The target is a DUF4258 domain-containing protein from Sorangium.

Target sequence: MISPAEIEAAINAGEVVEDYPEDMRGHSCLLLGSRDGGRPIHVVCAPKPDYLAFITAYIPHADQWSTDFRKRR

Starting nanobody, numbered sequentially along the chain: QVQLVESGGGLVQAGGSLRLSCAASGSTFRNNLRGWYRQAPGKQRELVAAIFGRISANYADSVKGRFTISRDNAKNTVYLQMNSLKPGDTAVYYCNLLRLVGLKSVNYWGQGTQVTVSS

Predicted starting complex, target first:
């Protein structure tokens, strides 16, 4: 389970690795963050004009992502 | 605590350009959502442009192609380049910074800077 603190850190300081300007919920993006030991997490959020909407977080699957988890295979 | 300092407003002829700056200090993060809003007399405040992280920018339809938001994280400053200005762009422009604290959005605002576009 990914903690609220890990999600907040990824949103505030993680790397934006994909941008979804035409998502169904409006503009959203995918952030790469990390947990203890440098293990990757992905967080999806939607920056709205006056709030940041958290959508989902997950451990990216190595079969679907590059070694650094920045690009889809 | 976040403080925002705006600069660059003023009077300009239609067709002209201005660049607004908003320097932030205090407890900020790399990905803080930074934005520009405007309010003309008798109108509601409206979003002009916002940027999240390095690349996730949004623009109001009325300014697309004319205005560009950009971000310099080394200076903790965002810019709004305003080209091809029209009298309808006349407003007080406010910069905004939004950060998460405990997964809650906290907004900070500048004092506003007047932009006046003469016909």
């Amino acid at each position: 389970m990914i903690s609220p603190a890990e999600i907040e850190a990824a949103i505030n300081a993680g790397e934006v690795v994909e941008d979804y300007p035409e998502d169904m919920r409006g503009h959203s993006c995918l952030l790469l963050g990390s947990r203890d030991g440098g293990r990757p997490i992905h967080v999806v959020c939607a920056p709205k004009p006056d709030y940041l909407a958290f959508i989902t977080a997950y451990i990216p699957h190595a079969d679907q992502w590059s070694t650094d988890f920045r690009k889809r295979r | 605590q976040v403080q925002l300092v705006e600069s660059g407003g003023g009077l300009v002829q239609a067709g002209g350009s201005l660049r607004l700056s908003c320097a932030a200090s205090g407890s900020t993060f790399r990905n803080n959502l930074r934005g520009w809003y405007r309010q003309a007399p008798g109108k509601q405040r409206e979003l002009v442009a916002a940027i999240f992280g390095r690349i996730s920018a949004n623009y109001a339809d009325s300014v697309k192609g004319r205005f560009t938001i950009s971000r310099d994280n080394a200076k903790n400053t965002v810019y709004l380049q305003m080209n091809s200005l029209k009298p309808g762009d006349t407003a007080v422009y406010y910069c905004n910074l939004l950060r998460l604290v405990g997964l809650k959005s906290v907004n900070y605002w500048g004092q506003g800077t007047q932009v006046t576009v003469s016909s």

The structures are predictions, and every verdict on binding was computed from them rather than measured.

The first variant combined two binder mutations, I55T in CDR2 and N107H in CDR3. I55 had rested against the target's V16, while N107 had only grazed its D50. Expected affinity stayed about the same, so the starting design remained the running best. T55 kept no steady contact, whereas H107 lay against D50 and hydrogen-bonded to its backbone. Either the loss and the gain offset each other, or neither mattered much.

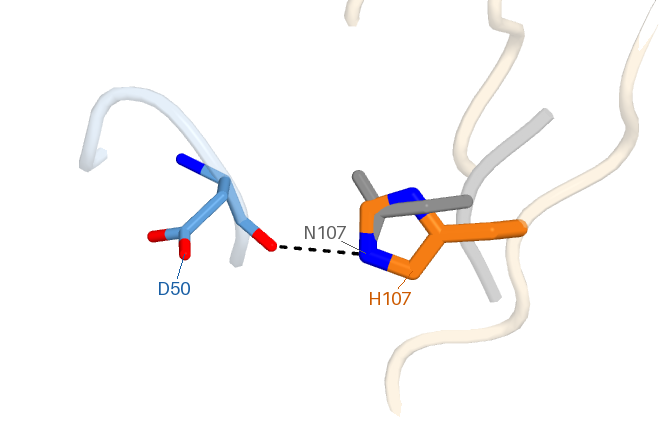
N107H beside the target's D50, with the old side chain in gray, the new one in orange and target residues in blue. Dashes in these pictures mark polar contacts in a single prediction; the discussion ignores those that don't recur across predictions.

L103R changed a CDR3 leucine that had packed against the target's P4 and E8 and made a backbone hydrogen bond to E8. The mutation was expected to reduce affinity and was dropped. R103 retained only the contact with P4. Arginine might seem a natural partner for glutamate, but no salt bridge appeared, and its charged tip probably suited this face of the helix less well than leucine's hydrocarbon.

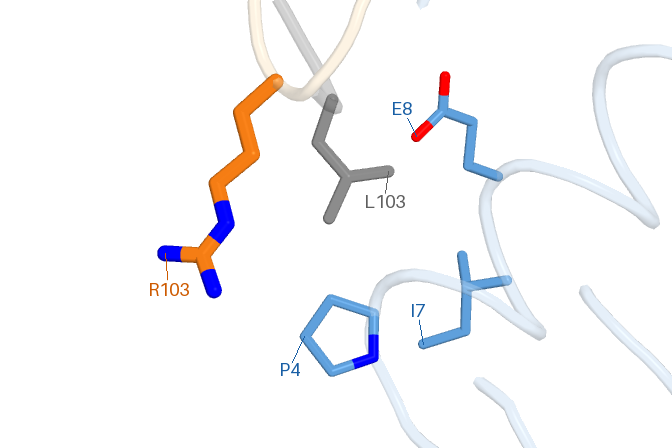
L103R with the target's P4, I7 and E8.

N107D put an acid at the binder position that had brushed the target's D50. No real change in affinity was expected, and the running best stood. D107 had no steady contact with the target, so it probably lay too far out for the like charges to matter.

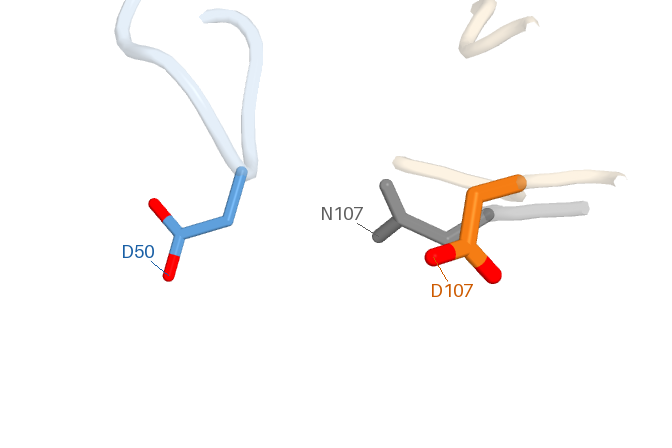
N107D with the target's D50.

In CDR2, R54K replaced an arginine that had made no lasting contact with the target. Predicted affinity held level, and the mutation was not kept. K54 was equally detached, and exchanging one positive side chain for another outside the contact surface presumably gave the target little to sense.

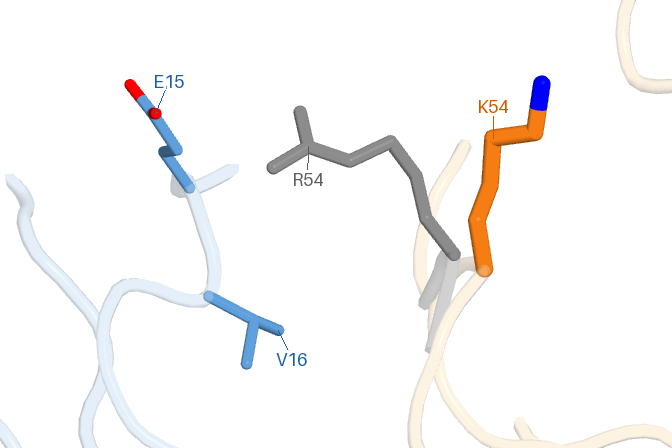
R54K with the target's E15 and V16.

N107V tried a small hydrophobic side chain in place of the asparagine that skimmed the target's D50. It was expected to leave affinity much as it was, and the starting design stayed ahead by default. V107 likewise only skimmed D50. The tolerance of histidine, aspartate and valine suggested that position 107 contributed little.

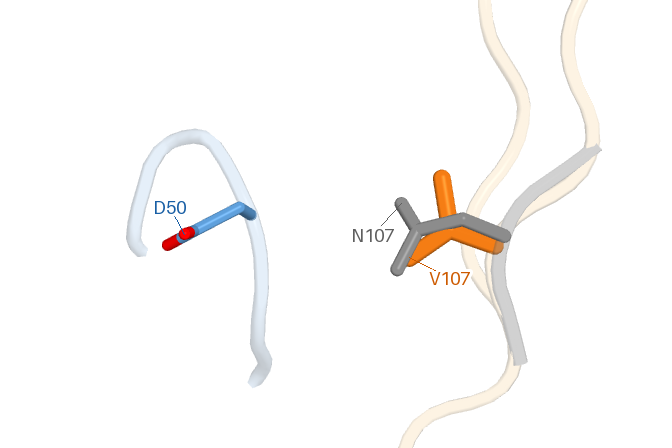
N107V with the target's D50.

L103F placed an aromatic ring where the binder's leucine had met the target's P4 and E8. Expected affinity was essentially unchanged, and leucine was retained. F103 packed against P4 and I7 and preserved the backbone hydrogen bond to E8, although the binder's L100 lost touch with the target's E8 and L52. The ring apparently covered this nonpolar patch adequately where arginine had not.

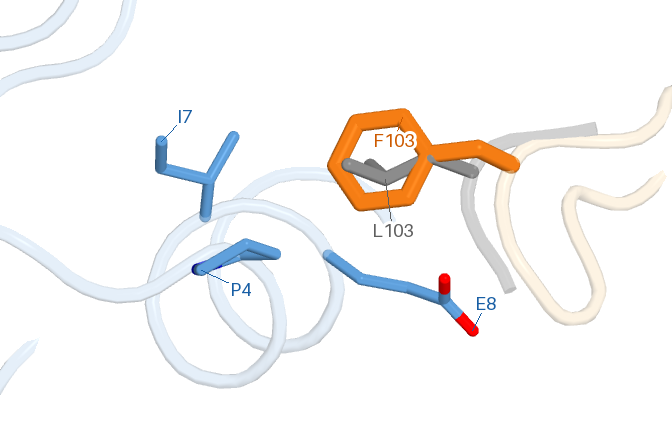
L103F with the target's P4, I7 and E8.

S105N lengthened a CDR3 residue that had leaned on the target's Y51 and hydrogen-bonded to the backbone of its L52. This mutation was expected to enhance affinity, and the variant became the running best. N105 made the same contacts as serine, so they did not explain the gain. Nearby, the binder's L33 moved from the target's P47 to D50 and Y51, and the binder's A50 met P49 as Y37 lost its hydrogen bond there. A subtle reseating may have helped.

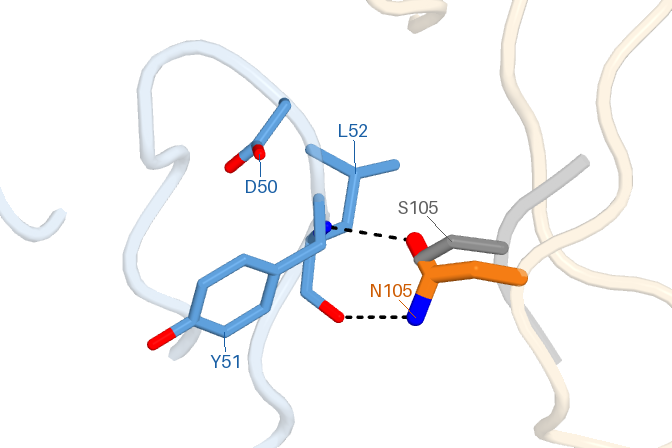
S105N with the target's D50, Y51 and L52.

R30K altered a CDR1 residue that, in the running best, had lain against the target's A13 and shared a backbone hydrogen bond with N12. The prediction for affinity hardly moved, so the mutation was set aside. K30 still lay against A13 and now hydrogen-bonded to that residue's backbone. The two long, basic side chains seemed interchangeable here.

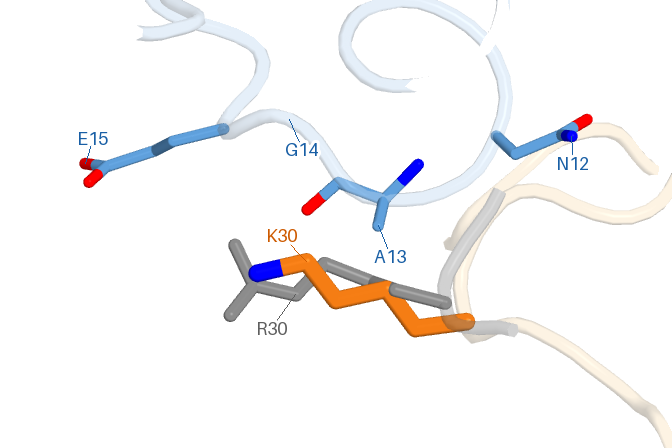
R30K with the target's N12, A13, G14 and E15.

L100D introduced a charge into CDR3, where leucine had nestled among the target's E8, I11 and L52 while its backbone hydrogen-bonded to N12. The variant was expected to reduce affinity greatly and was discarded. D100 lost all of this, keeping only a faint contact with N12. A carboxylate is costly to strip of water and cannot replace hydrophobic packing, and repulsion from E8 may have added to the penalty.

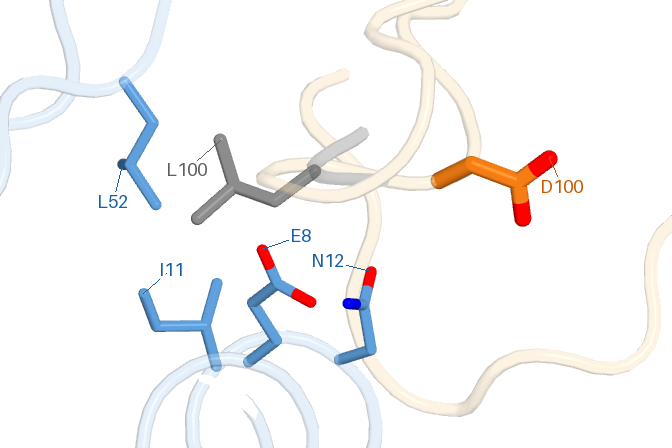
L100D with the target's E8, I11, N12 and L52.

I55D also exchanged a hydrophobic binder residue for an acid, at a position that by then touched the target's D19 and C29. Affinity was expected to remain about the same, and the running best was unchanged. D55 made no steady contact. Since threonine had also given up the contacts here with no evident cost, this position was probably peripheral.

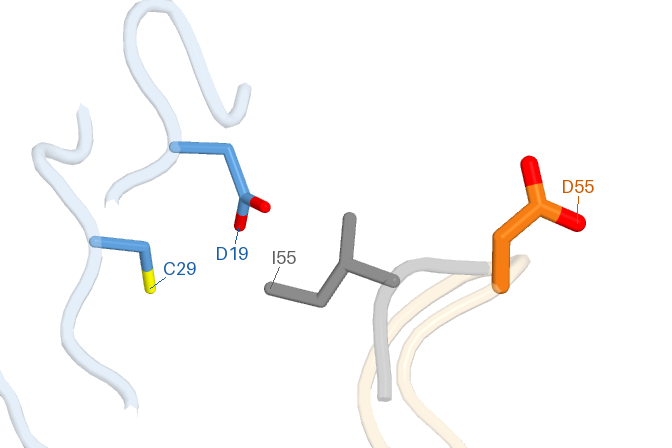
I55D with the target's D19 and C29.

L100I swapped in an isomer of the binder leucine that had packed against the target's E8, I11 and L52. The expected effect was to reduce affinity, so leucine stayed. I100 kept E8, L52 and the backbone hydrogen bond to N12 but no longer reached I11, and the binder's L103 lost its backbone bond to E8. Isoleucine branches closer to the main chain, which suggested that this site required the right shape as well as hydrophobicity.

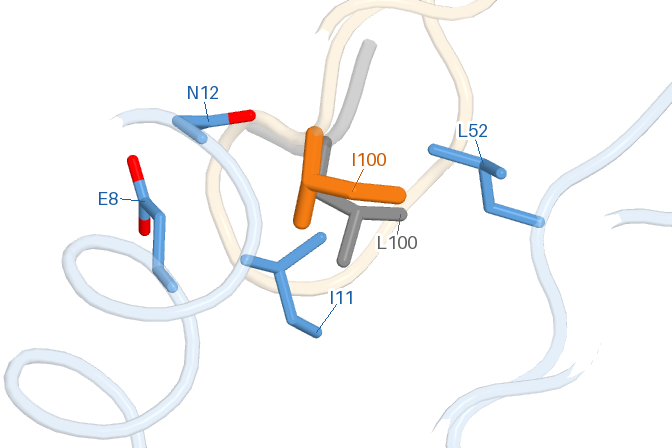
L100I with the target's E8, I11, N12 and L52.

G102D added a side chain to a CDR3 glycine whose backbone had hydrogen-bonded to the target's E8. Little difference in affinity was expected, and the variant was not adopted. D102 preserved that bond but brought its negative charge close to E8, and the binder's L103 lost its packing and hydrogen bond with that glutamate. The contacts did not explain why these apparent setbacks were tolerated.

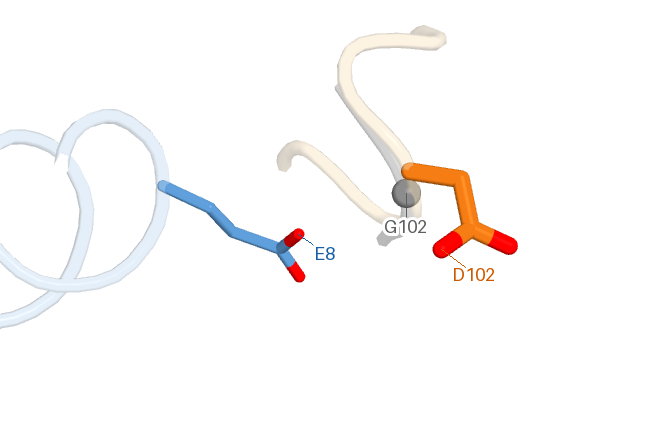
G102D with the target's E8.

R30S in CDR1 and F52Y in CDR2 were made together. The binder's R30 had contacted the target's N12 and A13, and its F52 had packed against the target's P47 and L52. Together they were expected to enhance affinity, and both entered the running best. S30 only brushed N12 and A13, while the binder's N31 regained contact with A13. Y52 kept the ring's packing, added the target's C29 and C45, and hydrogen-bonded to the backbone of I11. A hydroxyl anchoring the ring in a hydrophobic patch was a plausible cause, but neither mutation was tested alone.

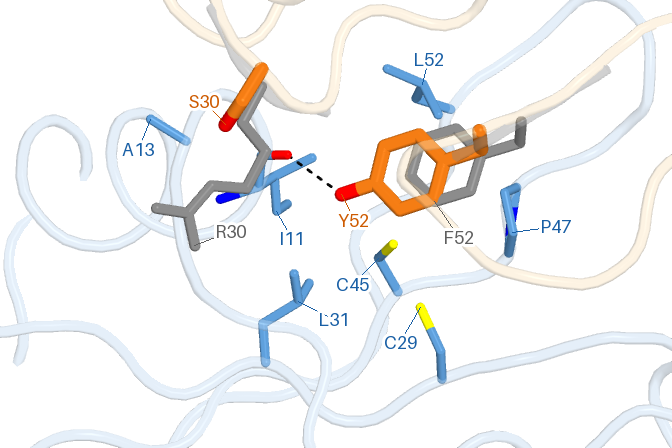
F52Y and R30S with the target's I11, A13, C29, L31, C45, P47 and L52.

The next variant paired L33E in CDR1 with Y52F. The binder's L33 had packed against the target's D50, Y51 and L52, and its Y52 had supplied the hydrogen bond to I11. This pair was expected to reduce affinity, and neither mutation was carried forward. E33 made only glancing contacts from the target's P47 to Y51. F52 still packed broadly but had no hydroxyl to offer I11. Lost packing at 33, an acid near D50 or the missing hydrogen bond could each have contributed.

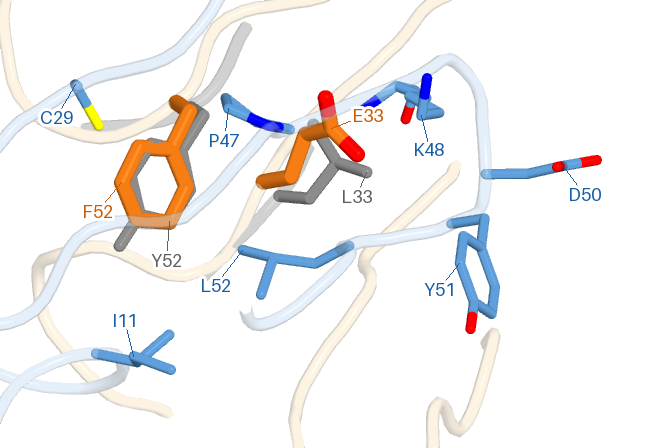
Y52F and L33E with the target's I11, C29, P47, K48, D50, Y51 and L52.

L33H changed only the binder leucine that had lain against the target's D50, Y51 and L52. Histidine was expected to enhance affinity, making this variant the running best. H33 still packed against L52 and hydrogen-bonded to the backbone of the target's P49. CDR1 also rearranged: the binder's N32 engaged the target's I11 and N12, as F29 and N31 gave up contacts there. A ring able both to pack and to donate a hydrogen bond probably suited this loop's exposed backbone, though the rearrangement may also have helped.

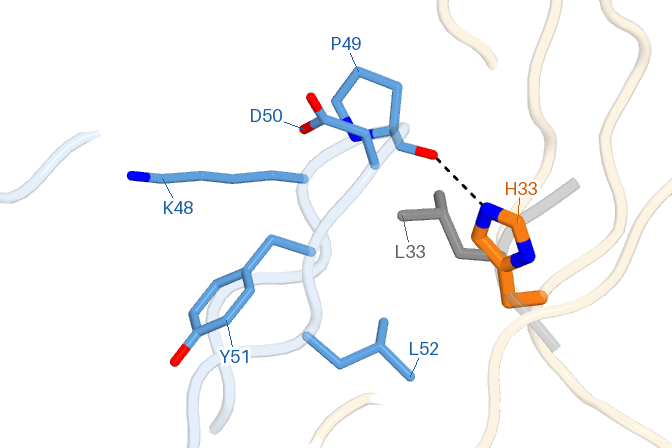
L33H with the target's K48, P49, D50, Y51 and L52.

N58Y enlarged a CDR2 residue that had rested on the target's P49. Expected affinity was about equal to that of the running best, which stayed in place. Y58 also rested on P49, and the binder's L100 lost contact with the target's E8. Aromatic rings often stack well on proline, but this one found no further partner and apparently added little.

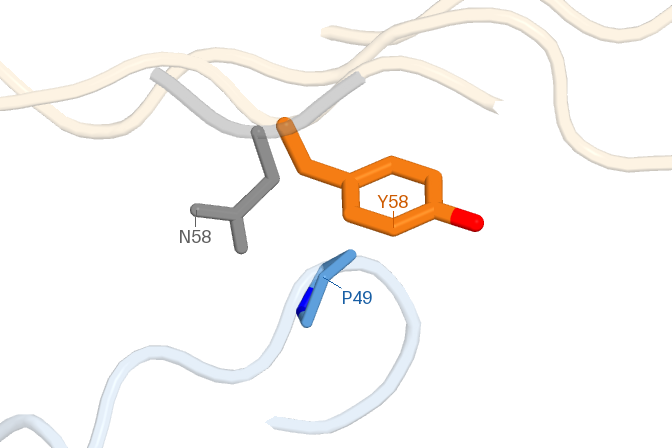
N58Y with the target's P49.

H33L and L103I were then combined. The binder's H33 had bonded to the target's P49 backbone and touched L52, while its L103 had packed against P4 and I7 and made a backbone hydrogen bond to E8. The combination was expected to reduce affinity sharply and was rejected. L33 returned to the target's D50, Y51 and L52 without the hydrogen bond, and the binder's N32 lost its hold on I11 and N12. I103 touched only P4. Undoing L33H probably explained part of the fall, and isoleucine's branching may have fitted poorly at 103, though that mutation was never isolated.

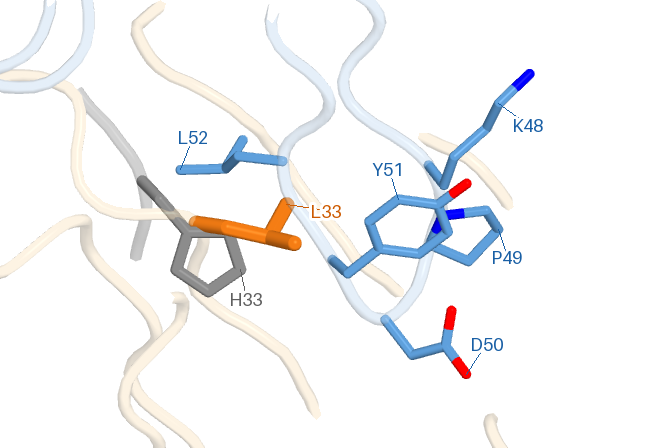
H33L with the target's K48, P49, D50, Y51 and L52.

The best design overall carried R30S, L33H, F52Y and S105N. Its interface was predicted with confidence, and the mutations together were expected to enhance affinity greatly over the start.

Final sequence: QVQLVESGGGLVQAGGSLRLSCAASGSTFSNNHRGWYRQAPGKQRELVAAIYGRISANYADSVKGRFTISRDNAKNTVYLQMNSLKPGDTAVYYCNLLRLVGLKNVNYWGQGTQVTVSS

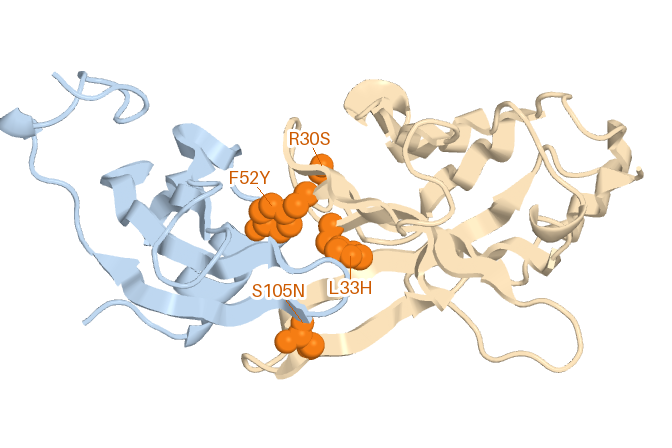
The final complex, with the target in pale blue, the binder in pale orange and side chains that differ from the start as orange spheres.

The predictions favored a binder that covered the target's hydrophobic surface around I11, P47 and L52 while hydrogen-bonding to nearby backbone. In CDR3, that meant leucine at 100 against the target's I11 and L52, leucine or phenylalanine at 103 against P4 and I7, and asparagine over serine at 105 beside Y51. In CDR1, histidine at 33 was preferred for a site offering both packing and the target's P49 backbone. The best design also had tyrosine at binder position 52, filling the target's C29, C45 and P47 patch and bonding to I11, although its benefit was never separated from that of serine at 30.

The predictions disfavored aspartate or isoleucine at binder position 100 and arginine at 103. Glutamate at 33 and isoleucine at 103 were suspect, each having appeared only in a losing pair. Binder positions 54, 55, 58, 102 and 107 tolerated the substitutions tried, but none of those was expected to enhance affinity.